Antibody Fv variants against Klebsiella pneumoniae FeaR

The target was the transcriptional activator FeaR from Klebsiella pneumoniae.

Target sequence: MRPVLHQRDPAPSRREKQFQKIIALIDASIQSEHLRPEWLASETGMSVRSLYRLFADQGLVVAQYIKNRRLDLCAQALQNVHDDEKLAGIGYRWGFSDHSHFSTAFKQRFGVTPGEYRKRCR

Starting Fv, each chain numbered sequentially: VH: QVQLVQSGAEVKKPGSSVKVSCKASGGTFRNYRYHWVRQAPGQGLEWMGIIALELGYDYYNQRFKGRVTITADESTSTAYMELSSLRSEDTAVYYCAREYDDQGRDNGLDVWGQGTLVTVSS VL: DIVMTQTPLSLSVTPGQPASISCRSSQSLLDSDGDTLLHWYLQKPGQSPQLLIYEVSNRASGVPDRFSGSGSGTDFTLKISRVEAEDVGVYYCMQSFQTPSTFGQGTKLEIK

The predicted pose of the binder on its target:
Amino acid sequence: MRPVLHQRDPAPSRREKQFQKIIALIDASIQSEHLRPEWLASETGMSVRSLYRLFADQGLVVAQYIKNRRLDLCAQALQNVHDDEKLAGIGYRWGFSDHSHFSTAFKQRFGVTPGEYRKRCR
Amino acid sequence: QVQLVQSGAEVKKPGSSVKVSCKASGGTFRNYRYHWVRQAPGQGLEWMGIIALELGYDYYNQRFKGRVTITADESTSTAYMELSSLRSEDTAVYYCAREYDDQGRDNGLDVWGQGTLVTVSS
Amino acid sequence: DIVMTQTPLSLSVTPGQPASISCRSSQSLLDSDGDTLLHWYLQKPGQSPQLLIYEVSNRASGVPDRFSGSGSGTDFTLKISRVEAEDVGVYYCMQSFQTPSTFGQGTKLEIK
Repeated sequence: MRPVLHQRDPAPSRREKQFQKIIALIDASIQSEHLRPEWLASETGMSVRSLYRLFADQGLVVAQYIKNRRLDLCAQALQNVHDDEKLAGIGYRWGFSDHSHFSTAFKQRFGVTPGEYRKRCR
Repeated sequence: QVQLVQSGAEVKKPGSSVKVSCKASGGTFRNYRYHWVRQAPGQGLEWMGIIALELGYDYYNQRFKGRVTITADESTSTAYMELSSLRSEDTAVYYCAREYDDQGRDNGLDVWGQGTLVTVSS
Repeated sequence: DIVMTQTPLSLSVTPGQPASISCRSSQSLLDSDGDTLLHWYLQKPGQSPQLLIYEVSNRASGVPDRFSGSGSGTDFTLKISRVEAEDVGVYYCMQSFQTPSTFGQGTKLEIK
């Protein structure tokens, strides 16, 4: 086993810095429905190939990471007892362009629909 | 021996759909990226889209305005391209192609199918 | 979209003589990992395209060493040191840096 040879580039801290910069850009842009892997790659001056490899080195798929971040933020919004926003509005606020896709993805991640999730928190 | 074998030529009416298959042999199907490229008579090459099962990624050229769908069936090692709402200008040879995989680096389209002529005429 | 411009669009060469094809991109193809995502294909008459050169200068498997690629940034060149009859066809450059991937217009090579 060769721990040093598990690194794919000559400067692990540089790749870690690049990854964290991209994570920060994702967080800053998370509400935009235009946040997609190809947009993210274009904004950071890299190919989609390189973007996916960077996330794969972390054990992640960039498209799934973005979706999961959005779903987690939706769940946080649903826990807020002062927020009576409609379920479709919460999905749209956090970057989903289609309520049906939001509800399906949410159920896949949390095991229940967004409506059921909100009901359980109140 | 790596090969991409495509389905046969088709003659279609305007407004209909066509689904071209591309059966891959050699290598582990899900580990490769599969592209679709078309060539109208006497014209150059036009990139249509990509599917990358391992990366969880697909992308379609926006020039087709949502008329193209690229899918894959791992159990048969077959990629598919469906083009809907066909127009006479969609008459072309449609190629599938596989990205070269050299030690985890995705390098150009090294294997091409034989091409599938789709003729759209009334 | 990244525009790829090839020159010349047609080239007639005496057997045994060199040939050179230029490809220019509308923006840099240098990826963040240090690779430049520019590739060359040959489409022989009646055939599917075949990969010749990937990432500027790397010959694909089975490609003779008379083919070489060079360039950086936005300007790239494919050279054939001694053209042979089997080299006839249309040569395309392609970028894979940005989606959609795009091809040059093609350069038709003929034997004089």

All structures and binding effects here came from a model, and experiments might show otherwise.

The first mutant had isoleucine in place of light Phe97, in CDR-L3. The starting Fv could not be placed reliably on the target, so the ring's partners were unknown. This mutant was predicted to bind worse. Its placement was also uncertain, and no contact explained the cost of trading an aromatic ring for a branched chain.

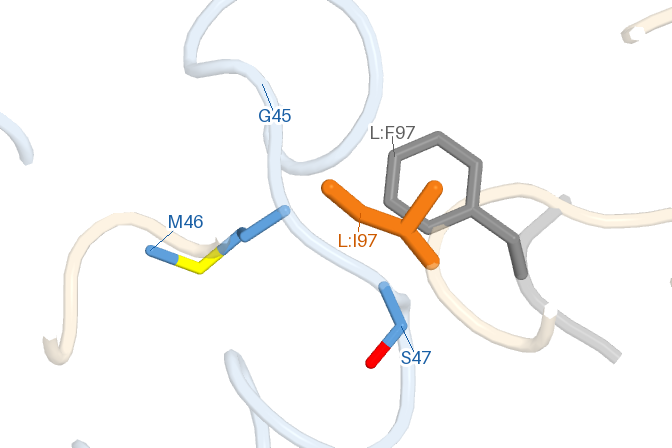
Isoleucine (orange) in place of light Phe97 (gray), with target Gly45, Met46 and Ser47 (blue). Dashes in these pictures mark polar contacts in a single prediction; the text goes by what most predictions agree on, which may be fewer bonds.

Leucine in place of light Phe97 came next, and it too ranked lower than the parent sequence. The model again settled on no binding mode. Since both replacements were hydrophobic, the size or flatness of phenylalanine may have mattered more than hydrophobicity alone.

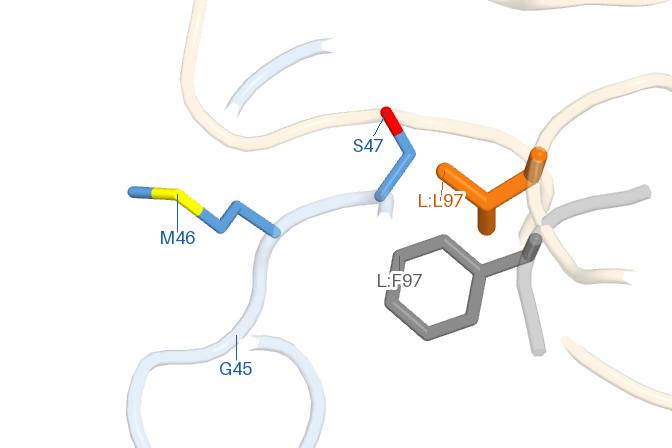
Leucine in place of light Phe97, with target Gly45, Met46 and Ser47.

In CDR-H2, phenylalanine in place of heavy Tyr57 removed a hydroxyl whose surroundings were undefined. The swap was predicted to be harmful. No dependable complex emerged, but with the ring preserved, the loss suggested a role for the hydroxyl, perhaps in a hydrogen bond.

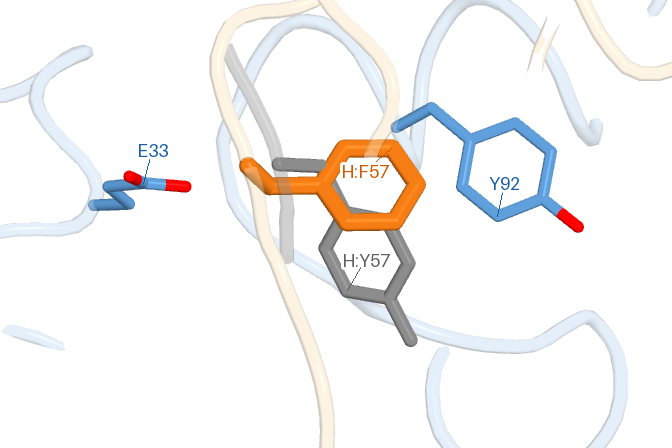
Phenylalanine in place of heavy Tyr57, with target Glu33 and Tyr92 and the parent overlaid on the mutant's pose.

Lysine in place of heavy Tyr57 exchanged the same aromatic residue for a flexible, positively charged one. This mutant came out behind in the prediction, with its docking unresolved. Both replacements were consistent with a need for the intact phenol group, and tyrosine stayed.

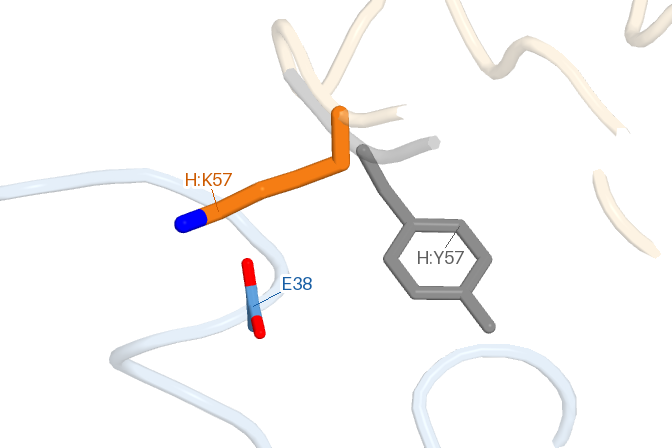
Lysine in place of heavy Tyr57, with target Glu38 and the parent overlaid on the mutant's pose.

Glycine in place of light Asp33 took from CDR-L1 a carboxylate with no assigned partner. The swap was predicted to be damaging. Lost negative charge or a looser backbone could have been responsible, and the modelled complex was too uncertain to distinguish them.

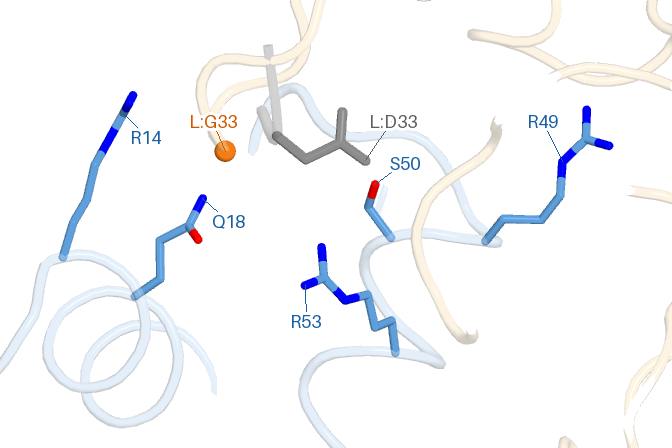
Glycine in place of light Asp33, with target residues including Arg49, Ser50 and Arg53.

Further along CDR-L1, valine in place of light Leu37 shortened a hydrophobic side chain whose target contacts, if any, were unknown. The mutant ranked lower. Valine branches closer to the backbone and might have disturbed the loop's support, but there was no trustworthy interface to account for the result.

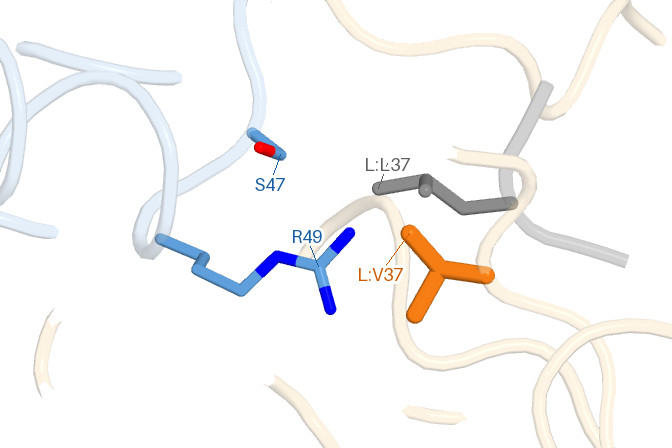
Valine in place of light Leu37, with target Ser47 and Arg49.

Glycine in place of light Ser32 removed a small polar side chain from the same loop, again with no established contacts. This mutant was predicted to bind worse, and its orientation on the target remained in doubt. Glycine offers little packing surface and adds backbone freedom, either of which may have hurt.

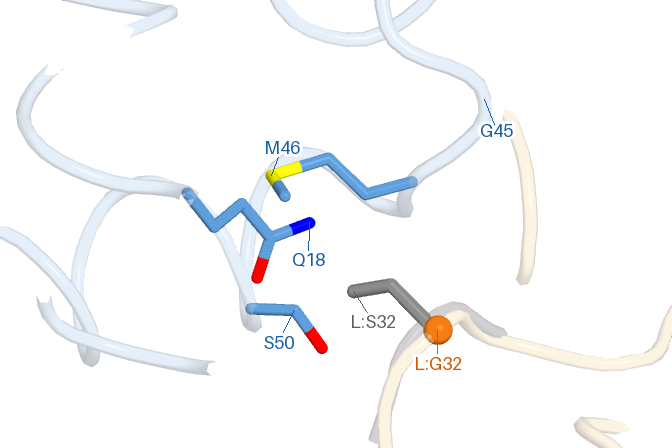
Glycine in place of light Ser32, with target Gln18, Gly45, Met46 and Ser50.

Lysine in place of heavy Gly56 added a long cationic side chain at an unmapped spot in CDR-H2. The swap was predicted to be harmless, ranking about level with the parent sequence, and was not carried forward. The binding mode stayed unclear, though the position seemed to have room for a side chain.

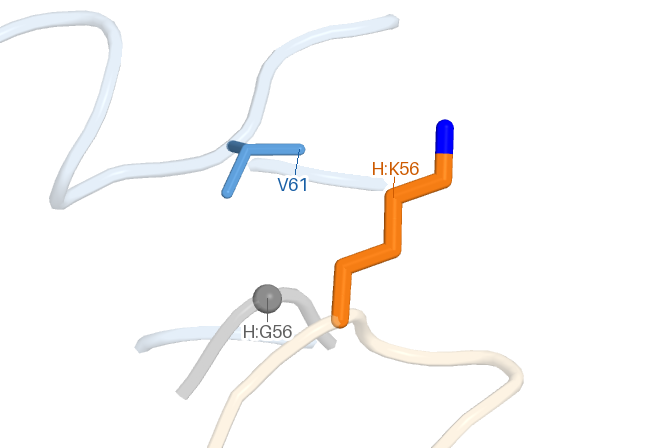
Lysine in place of heavy Gly56, with target Val61.

Lysine in place of heavy Tyr59 replaced another CDR-H2 ring whose partners could not be identified. It came out behind in the prediction. Without a reliable structure, losing the ring could not be separated from adding the charge. The starting Fv remained the parent sequence.

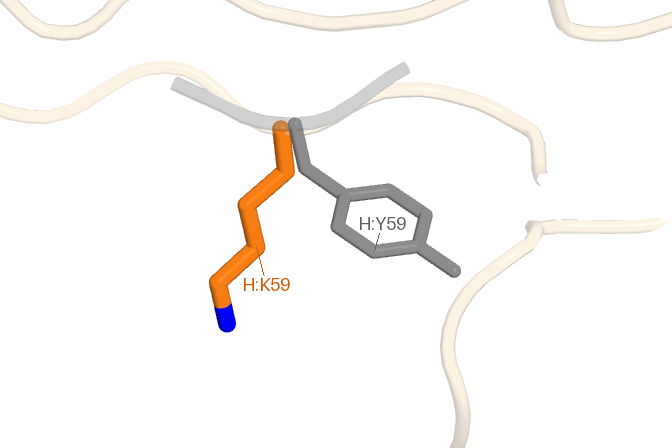
Lysine in place of heavy Tyr59, with the parent overlaid on the mutant's pose and no target residue near enough to draw.

Threonine in place of light Ser32 kept the hydroxyl and added a methyl group at a CDR-L1 position that still had no defined contacts. The mutant was predicted to bind better and became the parent sequence. The Fv now had a credible placement, with light Thr32 resting against target Met46. The extra methyl plausibly suited the nonpolar methionine, and branching may have steadied the loop. Either reading fitted the order at this position: glycine below serine, and serine below threonine.

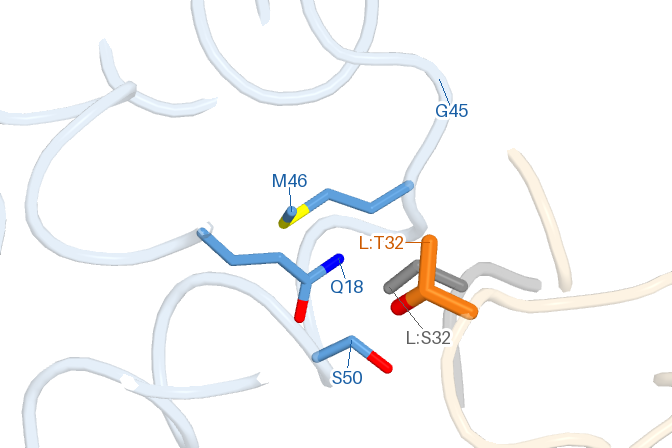
Threonine in place of light Ser32, with target Gln18, Gly45, Met46 and Ser50.

On that background came tryptophan in place of heavy Leu55, in CDR-H2, where leucine had only grazed target Tyr52 and Val61. This mutant ranked far higher, and the swap was kept. Tryptophan lay against Val48, Arg49 and Tyr52 on a target helix. Its broad indole probably covered a surface that leucine could not span, since valine, the aliphatic stem of arginine and a tyrosine ring all make good packing partners. Heavy Tyr57 also gained contact with target Pro37, and heavy Asp58 formed a backbone hydrogen bond to target Arg36, so some of the benefit may have come from reseating the loop.

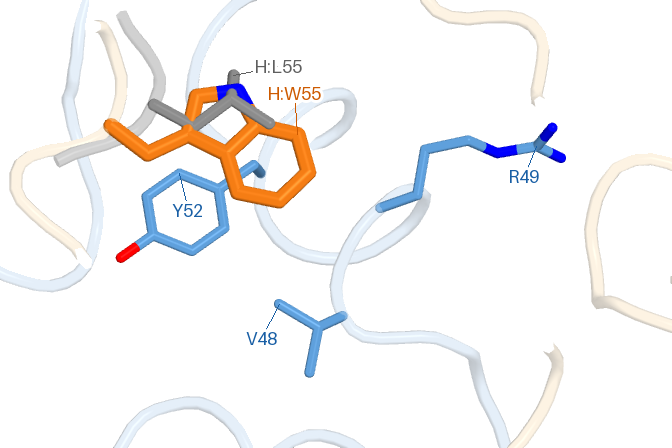
Tryptophan in place of heavy Leu55, with target Val48, Arg49 and Tyr52 and the parent overlaid on the mutant's pose.

Aspartate in place of heavy Gly56 altered the adjacent residue, which had made only glancing contact with target Ala63. The swap was predicted to be helpful and joined the parent sequence. Aspartate packed against target Gln64, apparently extending the interface along that helix. Its charge may also have suited nearby target Lys67, although no salt bridge was modelled. Lysine had brought no gain here, but it was tested in an earlier parent sequence, so the comparison did not isolate charge.

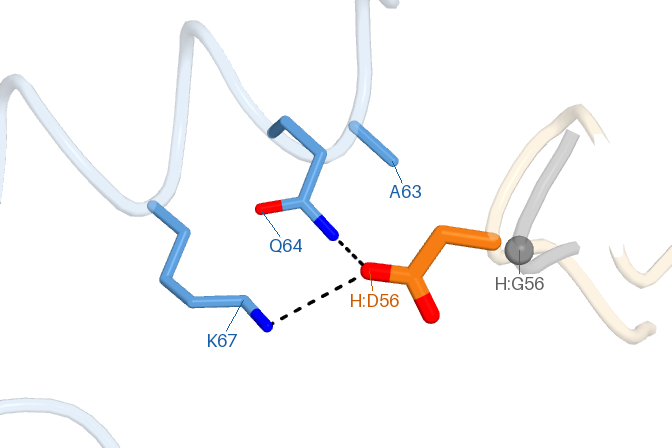
Aspartate in place of heavy Gly56, with target Ala63, Gln64 and Lys67.

Glutamine in place of light Asp31 put a longer, neutral side chain into CDR-L1. The aspartate had sat against target Ser47, hydrogen bonding to its backbone and side chain and to target Ser50. The mutant was predicted to bind far worse and was dropped. Glutamine retained those hydrogen bonds and touched target Met46, but other contacts shifted. Light Thr32 left target Met46, heavy Trp55 left target Val48, and heavy Asp58 lost its bond to target Arg36. Target Arg49 gained packing and a salt bridge with heavy Glu99, yet also came close to the like charge of heavy Arg33. The likely problem was that a longer side chain kept the same bonds only by displacing its neighbours, while negative charge was lost beside a basic patch.

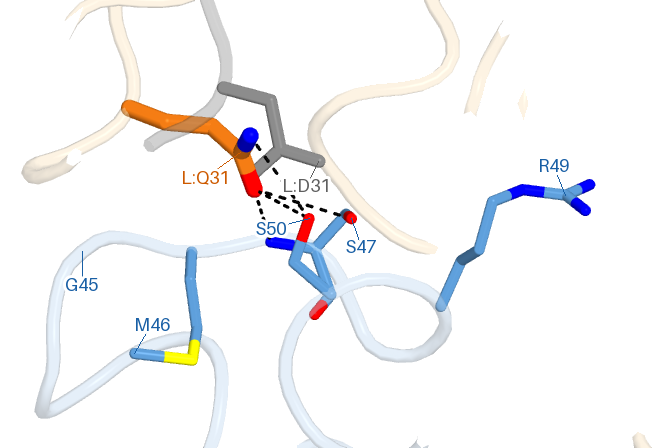
Glutamine in place of light Asp31, with target residues including Met46, Ser47, Arg49 and Ser50.

Valine in place of heavy Trp55 changed a residue that had packed against target Val48, Arg49 and Tyr52 and made a backbone hydrogen bond to that tyrosine. This mutant came out far behind in the prediction. Valine kept only the packing with target Tyr52. Like leucine, it seemed too small to reach across the helix face.

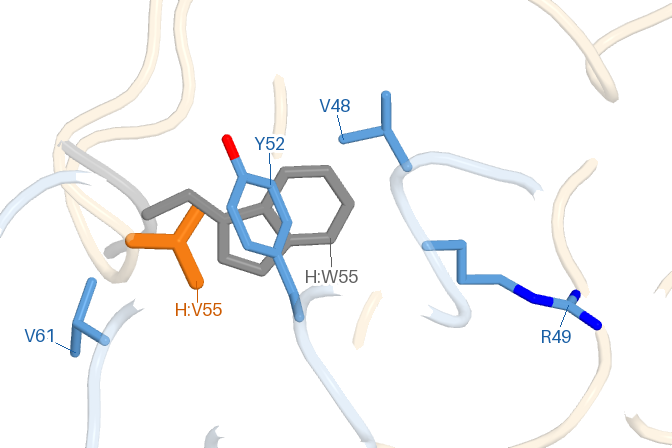
Valine in place of heavy Trp55, with target Val48, Arg49, Tyr52 and Val61.

The best design overall carried threonine in place of light Ser32, tryptophan in place of heavy Leu55 and aspartate in place of heavy Gly56. It was predicted to bind far better than the start, and its interface was modelled with confidence.

Final Fv: VH: QVQLVQSGAEVKKPGSSVKVSCKASGGTFRNYRYHWVRQAPGQGLEWMGIIALEWDYDYYNQRFKGRVTITADESTSTAYMELSSLRSEDTAVYYCAREYDDQGRDNGLDVWGQGTLVTVSS VL: DIVMTQTPLSLSVTPGQPASISCRSSQSLLDTDGDTLLHWYLQKPGQSPQLLIYEVSNRASGVPDRFSGSGSGTDFTLKISRVEAEDVGVYYCMQSFQTPSTFGQGTKLEIK

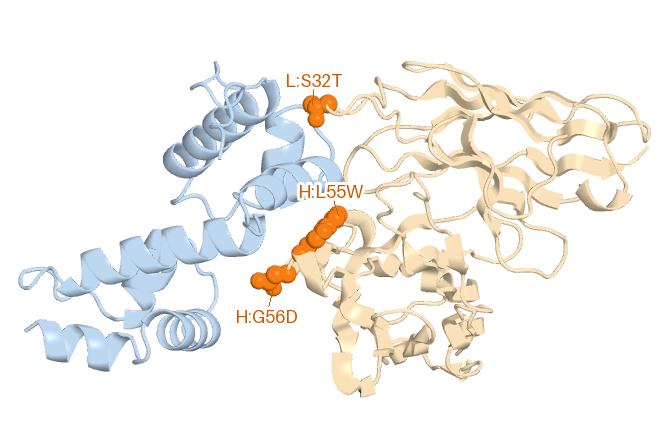
The final complex, with the target in pale blue, the Fv in pale orange and the side chains that differ from the start as orange spheres.

On the heavy chain, the predictions favored an aromatic CDR-H2. Heavy Trp55 covered target Val48, Arg49 and Tyr52, and the short, acidic heavy Asp56 reached target Gln64. Heavy Tyr57 packed against target Pro37, Glu38, Val48 and Tyr52, and its hydrogen bond to target Glu38 offered a possible reason why phenylalanine fell short. Heavy Tyr59 also met target Glu38, while heavy Asp58 held target Arg36 through a backbone hydrogen bond.

On the light chain, they favored short acidic side chains facing the target's serines and arginines. Light Asp31 hydrogen bonded to target Ser47 and Ser50, and light Asp33 formed salt bridges with target Arg49 and Arg53. Light Asp35 and Glu55, neither of which was varied, also paired with target Arg49. Beside this polar cluster, the small, branched light Thr32 and aromatic light Phe97 packed against target Met46, and light Thr99 touched target Glu38.

The predictions disfavored smaller aliphatic residues at heavy 55 and light 97, loss of the hydroxyl at heavy 57, lysine at heavy 57 or 59, glycine at light 32 or 33, and valine at light 37. At light 31 they strongly favored aspartate over glutamine, even though both made the same hydrogen bonds.